Nanobody variants against a Planctomicrobium piriforme protein

A loop tryptophan is the most distinctive residue of this binding site, which also takes in a helix near the C terminus. The target is the protein required for attachment to host cells from Planctomicrobium piriforme, possibly a single domain of it, and the binder is a nanobody. All structures and binding effects here are computed, and only experiments could confirm them.

Target sequence: MSYRREPRISNDTWILVADRAHAVVYHSIWPELAKLEPVQSLNHPEGSAHRDDVLTDRPGRFAAPGVPMQSGEPQTDFRHRTANDFAVELVDRLEQGRNNNEFGRLIVVAPPLFLGVLRDRYSAPLAKTIVLELDKELAEASTPEIADHVRQHLAEAVATT

Starting nanobody: QVQLVETGGGLVQAGGSLRLSCAASGNIDSIIPMGWFRQAPGKQRELVAAIASDGYTNYADSVKGRFTISRDNTKGSVYLQMNSLKPEDTAVYYCAALVQRYSGELKSYWGRGTQVTVSS

Here is the predicted structure of the unmutated complex.
Amino acid sequence: MSYRREPRISNDTWILVADRAHAVVYHSIWPELAKLEPVQSLNHPEGSAHRDDVLTDRPGRFAAPGVPMQSGEPQTDFRHRTANDFAVELVDRLEQGRNNNEFGRLIVVAPPLFLGVLRDRYSAPLAKTIVLELDKELAEASTPEIADHVRQHLAEAVATT
Amino acid sequence: QVQLVETGGGLVQAGGSLRLSCAASGNIDSIIPMGWFRQAPGKQRELVAAIASDGYTNYADSVKGRFTISRDNTKGSVYLQMNSLKPEDTAVYYCAALVQRYSGELKSYWGRGTQVTVSS
């Protein structure tokens, strides 16, 4: 029987690649990050919720003088709430993975505003697993492209760390 | 702690070659990528080339095909072969390494730098 006196941080690494509507969680191995395997895809289609029900087929409901009516356009507040709802879903999934010991290290790739939304939701234990954040729009990129961006960013992080 | 010592800089004519060496000492098993940055007067420090422990390399576009990075993991040494040098390559070249500390934080270590001057 082998005894370990200190817990080791697992090299199992999750890479969340997300924007406000789409996300994929990848598994890889620290520190090489050479191969990314998808774990789960998550989607949160923009404009699919209660706002569409409110905006459809009601002529004249915004008939103020001199203001043209544009039906079907989603409101900014609705889109912001939708992004917050998606961030809750993503963080809940990351927390489940952490609690189940599916990763020891986390990398987050998202556009700058969505990174901010995600940061507001992390628990302190989850935040401590984050080794790298990339402010990049890579949700539609191929896995080789994502791997290359992450490894390039890690090399460049020497200058800013 | 990691300590980095560069050698191999100097003055060379355009079209010439230099080989930079960087020796690492200390806790070298914890180094993630290792590589070279350069800084010319009045410019920001830029990545020249980096190499991971598995041999994956990154190069600045301006040096691709002319510079080659290599790594000896057993010695913790990194080398930069610089061929077809141009006056634009004139800069102080720094060896650098990224380390993940036991706490999980990333920390960078830097050499003192070595001057490379390419005359026309």

Numbering runs sequentially along each chain and follows no antibody scheme. Mutations are always in the binder, and the residues they contact are the target's.

In the starting design, the first incumbent, binder I32, Q100 and L106 gather around target W30. Binder F37, L98, S108 and W110 cover the end of the helix around target V158. In CDR2, D54 forms a salt bridge with target R151, while Y56 and N58 hydrogen bond to target D148 and Q152, respectively.

Variant 1 changes A to L at position 52 in CDR2 and S to T at position 108 in CDR3. A52 grazes target R151, and S108 rests on V158 and hydrogen bonds to its backbone. The pair is expected to reduce affinity. L52 reaches target R151, L154 and A155, but the hydrogen bonds from binder positions 108, 56 and 58 disappear, which may outweigh the added packing.

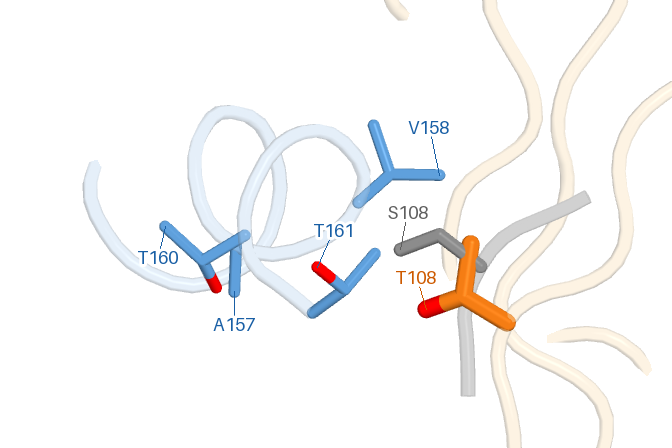
S to T at position 108 beside target V158 and T161, with the old side chain gray, the new one orange and target residues blue. In every panel, a dashed line is a polar contact in that particular model; the text goes by what most predictions agree on, which may be fewer bonds.

Variant 2 changes P to V at position 33 in CDR1, A to L at position 52 and Y to F at position 56. P33 skims target L154 and V158, A52 skims R151, and Y56 lies on R151 while bonding to D148. This set is expected to enhance affinity and becomes the incumbent. V33 settles against target L154, A155 and V158, L52 against R151 and A155, and F56 against R151 and Q152. Fuller nonpolar coverage of the helix probably repays the hydrogen bonds lost at D148 and Q152.

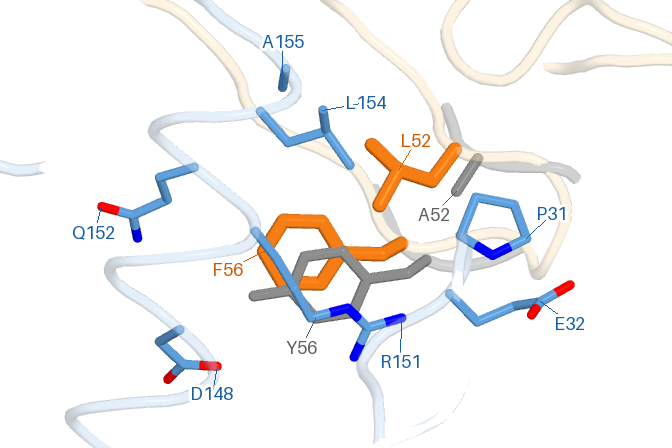
Y to F at position 56 and A to L at position 52, with target D148, R151, Q152 and A155.

Variant 3 changes V to A at position 33 and K to E at position 107 in CDR3. V33 contacts target L154, A155 and V158, whereas K107 hardly reaches T161. A large reduction in affinity is expected. A33 retains only a trace of contact with V158, and binder S108 and W110 stop packing there. E107 remains peripheral, so the smaller side chain at 33 is the likelier cause.

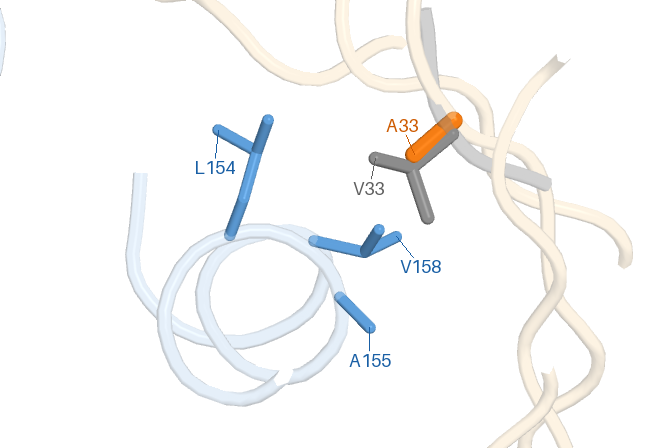
V to A at position 33, facing target L154, A155 and V158.

Variant 4 changes L to F at position 98 and K to H at position 107, both in CDR3. L98 lies against target V158 and T161, and K107 brushes T161. Affinity is expected to fall. F98 keeps the same partners and H107 has no stable one, but the nanobody shifts, and its Q100 hydrogen bond and L106 packing with target W30 are lost. The ring may be too bulky for the original fit.

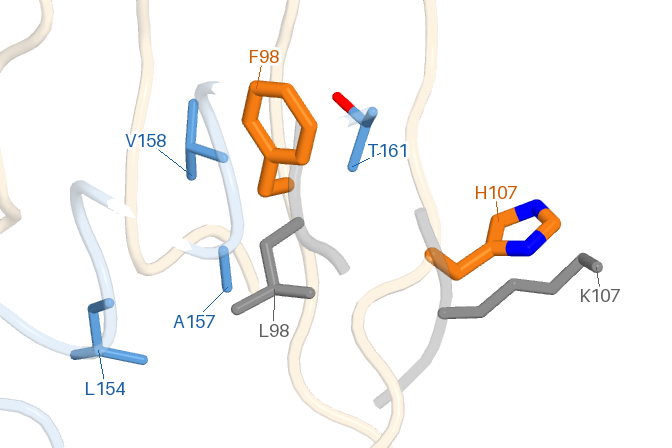
L to F at position 98 and K to H at position 107, near target V158 and T161.

Variant 5 changes D to G at position 54 and L to V at position 98. D54 touches target E32 and pairs with R151, while L98 meets V158 and T161. These mutations are expected to reduce affinity sharply. Glycine cannot make the salt bridge, and the shorter V98 reaches only V158. Either loss could account for the decline.

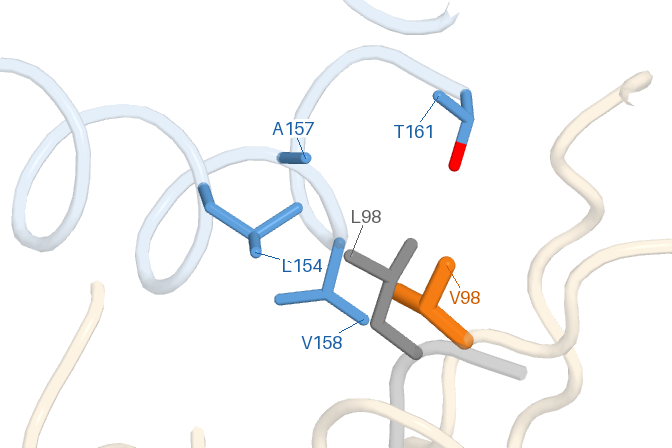
L to V at position 98, with target L154, V158 and T161.

Variant 6 changes S to T at position 53 in CDR2 and G to L at position 104 in CDR3. The old residues make only glancing contact, with target E32 and I9 respectively. Enhanced affinity is expected, and both mutations enter the incumbent. T53 hydrogen bonds to E32, and L104 spreads over target I9, R105, T129 and V131. Covering this nearly unused patch plausibly helps, though the new hydrogen bond may share the credit.

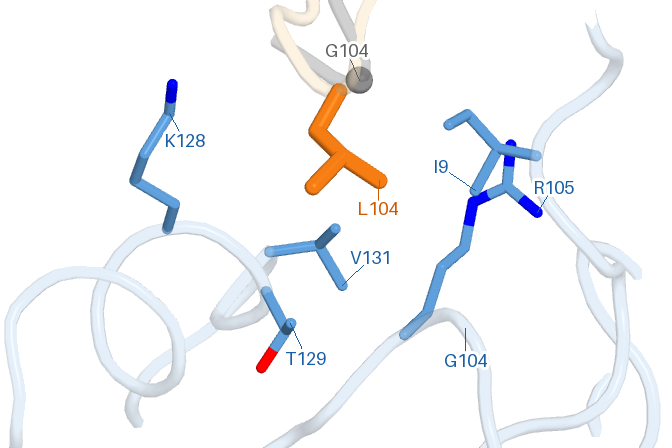
G to L at binder position 104, among target I9, R105, T129 and V131.

Variant 7 changes F to T at position 56 and L to I at position 104. F56 leans on target R151, and L104 occupies the patch around I9. The variant is expected to reduce affinity. Both replacements keep those partners, yet binder V33 and L52 lose target A155. The direct contacts explain little, although the β-branched shapes may disturb packing along the helix.

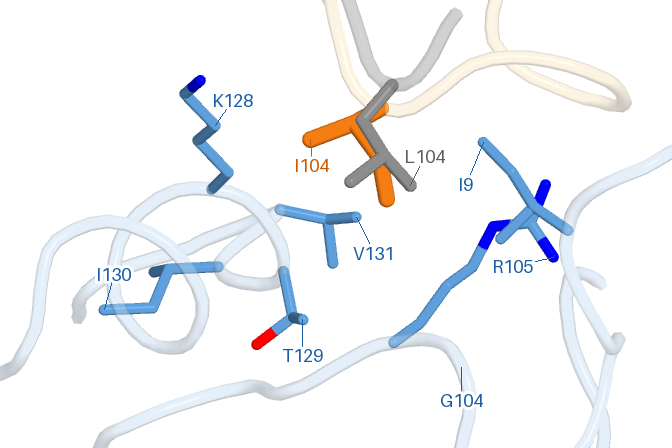
L to I at position 104, with target I9, R105, T129 and V131.

Variant 8 changes A to K at position 50 in CDR2 and A to S at position 96 in CDR3. These alanines just reach target A155 and V158, respectively. Expected affinity drops steeply. K50 hydrogen bonds to the backbone of target A155 and A157, S96 makes no lasting contact, and binder V33 and L52 lose part of their packing. A long, charged side chain probably crowds this nonpolar area.

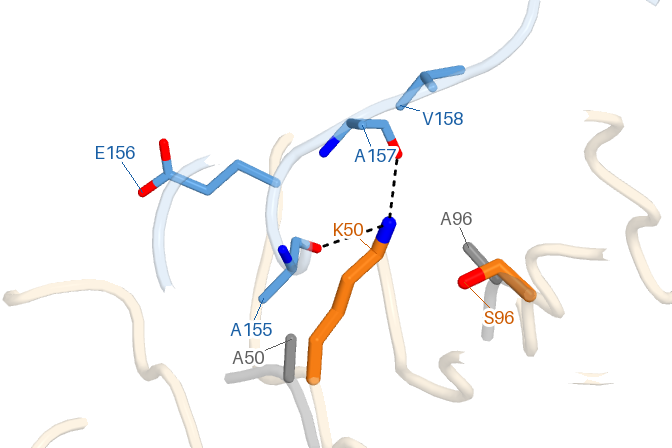
A to K at position 50 and A to S at position 96, along target A155 to V158.

Variant 9 changes N to G at position 58 in CDR2 and L to Y at position 98. N58 touches target Q152, and in this incumbent L98 contacts L154, A157, V158 and T161. The expected effect is reduced affinity. G58 scarcely meets Q152, Y98 keeps only A157 and V158, and binder L104 loses target V131. Thinner packing at several points is a likely explanation.

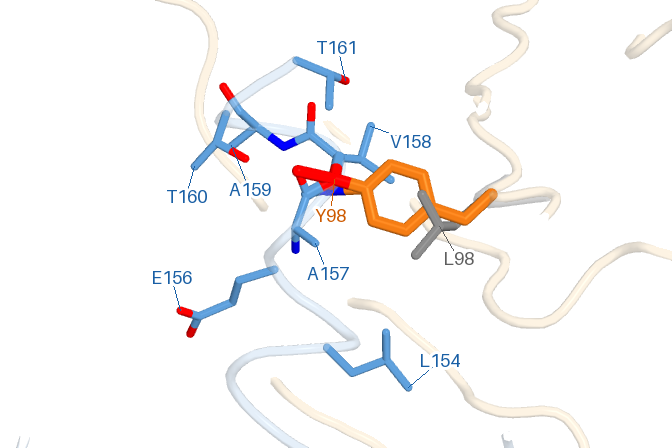
L to Y at position 98, beside target L154, A157, V158 and T161.

Variant 10 changes L to F at position 52, L to W at position 104 and S to R at position 108. L52 contacts target R151 and A155, L104 covers the I9 patch, and S108 hydrogen bonds to V158 and T161. Together they are expected to reduce affinity greatly. F52 trades A155 for L154, W104 holds only I9 and K128, and R108 bonds to the helix backbone while binder L98 loses V158 and T161. The larger side chains appear to displace well-fitted contacts.

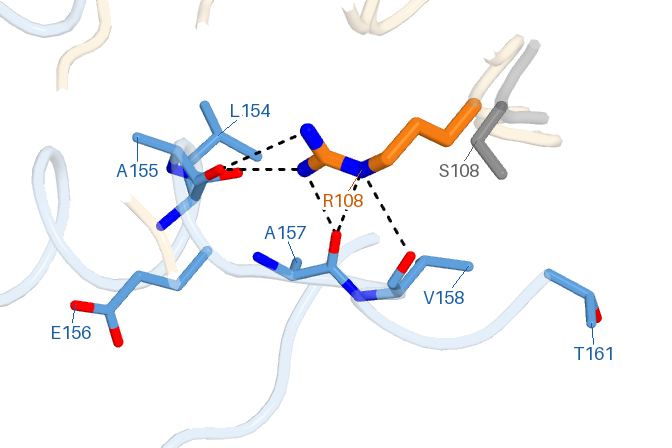
S to R at position 108, with target L154, A155, A157 and V158.

Variant 11 changes A to F at position 97, L to N at position 98 and L to D at position 104, all in CDR3. A97 grazes target V158, while the leucines cover the helix end and the I9 patch. Affinity is expected to be much lower. F97 gains nothing, N98 retains only V158, and D104 merely brushes I9. Polar groups seem poor substitutes for leucine on these largely nonpolar surfaces.

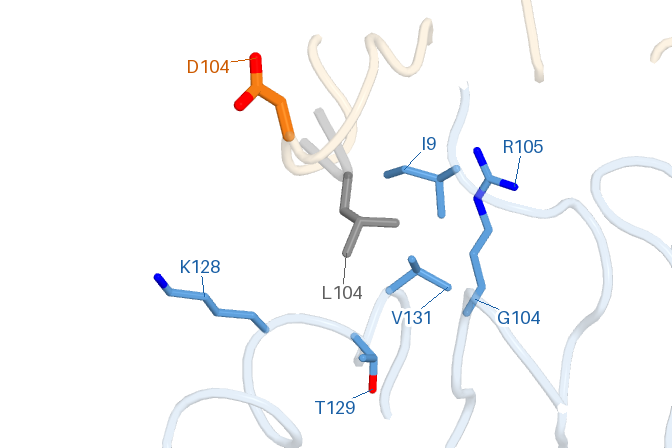
L to D at position 104, near target I9, R105, T129 and V131.

Variant 12 changes T to A at position 57 in CDR2 and Q to E at position 100 in CDR3. T57 has no regular partner, and Q100 hydrogen bonds to target W30. The pair is expected to enhance affinity and is carried forward. E100 keeps that bond, lies against W30 and adds a salt bridge to target R105. Since A57 remains out of contact, the charge pairing is the likelier contributor, though it is not tested alone.

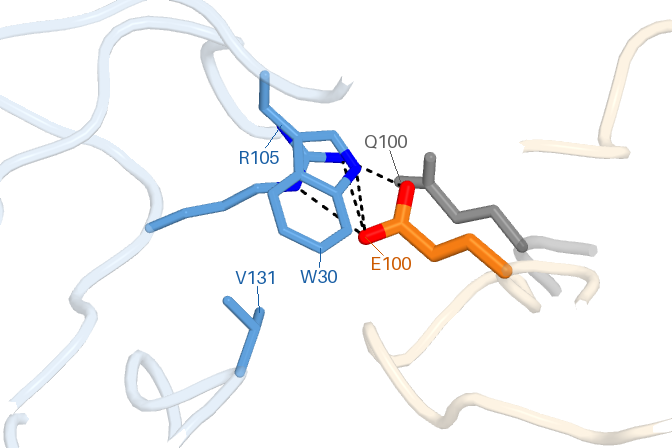
Q to E at position 100, with target W30, R105 and V131.

Variant 13 changes V to Y at position 33 and F to N at position 56. V33 sits on target L154, A155 and V158, and F56 on R151 and Q152. A severe loss of affinity is expected. Y33 bonds to the R151 backbone but gives up V158, N56 hardly touches R151, and the salt bridge from binder D54 breaks. Tyrosine may be too large here, and asparagine too small to support the arginine.

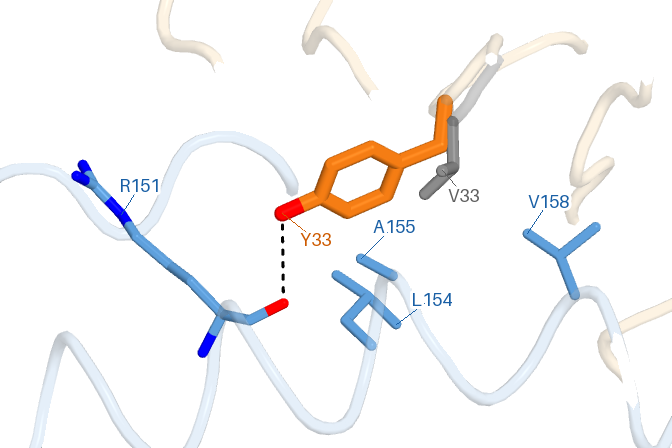
V to Y at position 33, facing target R151, L154, A155 and V158.

Variant 14 changes A to M at position 50 and F to W at position 56. A50 now rests on target A155, and F56 on R151 and Q152. Expected affinity is essentially unchanged, so the incumbent stays. M50 adds V158, W56 keeps the same partners, and binder N58 loses a hydrogen bond to target E156. Both positions seem to tolerate extra nonpolar bulk, unless opposing effects cancel.

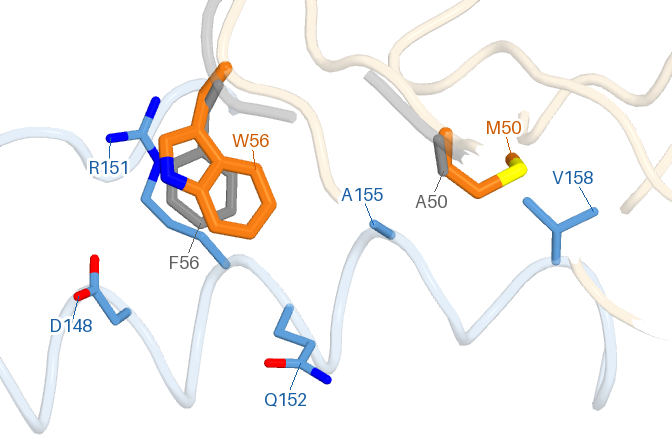
F to W at position 56 and A to M at position 50, with target R151, Q152, A155 and V158.

Variant 15 changes A to P at position 96, L to Y at position 98 and Y to F at position 102, all in CDR3. A96 skims target V158, L98 contacts A157, V158 and T161, and Y102 skims I9. The combination is expected to reduce affinity. P96 meets V158, Y98 adds L154, and F102 has no stable partner. Meanwhile binder E100 stops packing against W30, and W110 against V158, suggesting that the local gains cost fit elsewhere.

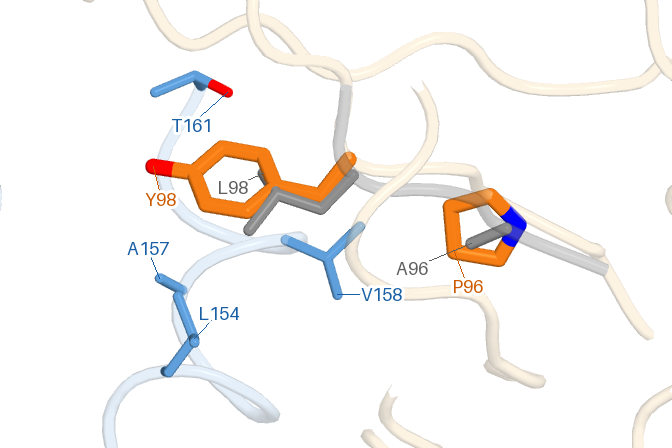
L to Y at position 98 and A to P at position 96, near target L154, A157, V158 and T161.

Variant 16 changes I to V at position 32 in CDR1, S to D at position 103 in CDR3 and S to T at position 108. I32 contacts target W30 and P31, S103 has no consistent partner, and S108 rests on V158 and bonds to its backbone. Affinity is expected to rise, making this the incumbent. V32 and binder L52 both gain target L154, D103 lightly touches K128, and T108 keeps the backbone bond it lacks in variant 1. Closer seating on the helix may be responsible, perhaps aided by attraction to the lysine.

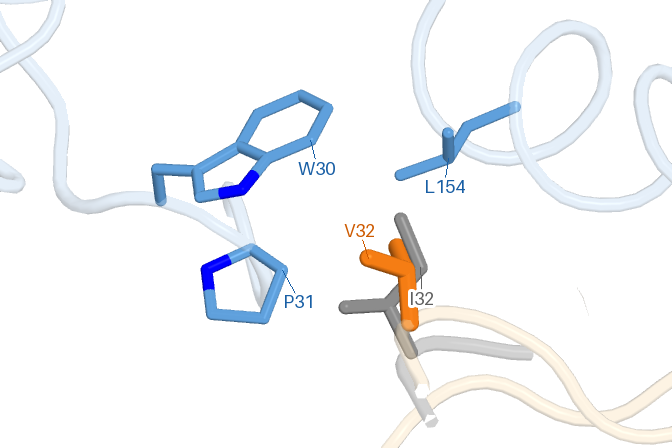
I to V at position 32, with target W30, P31 and L154.

Variant 16 is the best design overall. Its interface is modelled with confidence, and its expected affinity is far above that of the start.

Final nanobody: QVQLVETGGGLVQAGGSLRLSCAASGNIDSIVVMGWFRQAPGKQRELVAAILTDGFANYADSVKGRFTISRDNTKGSVYLQMNSLKPEDTAVYYCAALVERYDLELKTYWGRGTQVTVSS

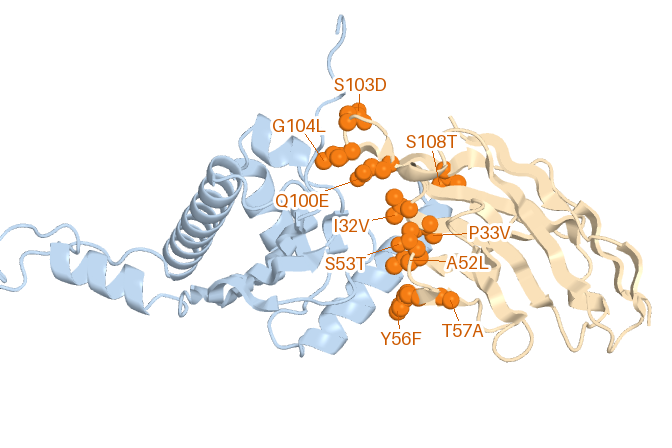
The final complex, with the target pale blue, the binder pale orange and side chains that differ from the start as orange spheres.

The predictions favor moderately sized nonpolar side chains along target L154, A155 and V158: valine at binder positions 32 and 33, and leucine at 52 and 98, supported by framework F37. Leucine at binder position 104 suits the patch of target I9, R105, T129 and V131, and binder L106 helps cover W30. At each of the two target arginines, the favored arrangement combines an acid with nonpolar packing: binder D54 and an aromatic residue at 56 for R151, and binder E100 and L104 for R105. Binder T53, N58 and T108 add hydrogen bonds to target E32, E156 and the V158 backbone, respectively.

The predictions disfavor alanine or tyrosine at 33, lysine at 50, glycine at 54, small polar residues at 56, arginine at 108, and every tested replacement of leucine at 98 or 104. New backbone hydrogen bonds do not appear to compensate for disrupted packing. Because every variant combines mutations, these preferences are inferences and depend on context: L52 and T108 lower expected affinity when added to the starting design, yet both belong to the best one.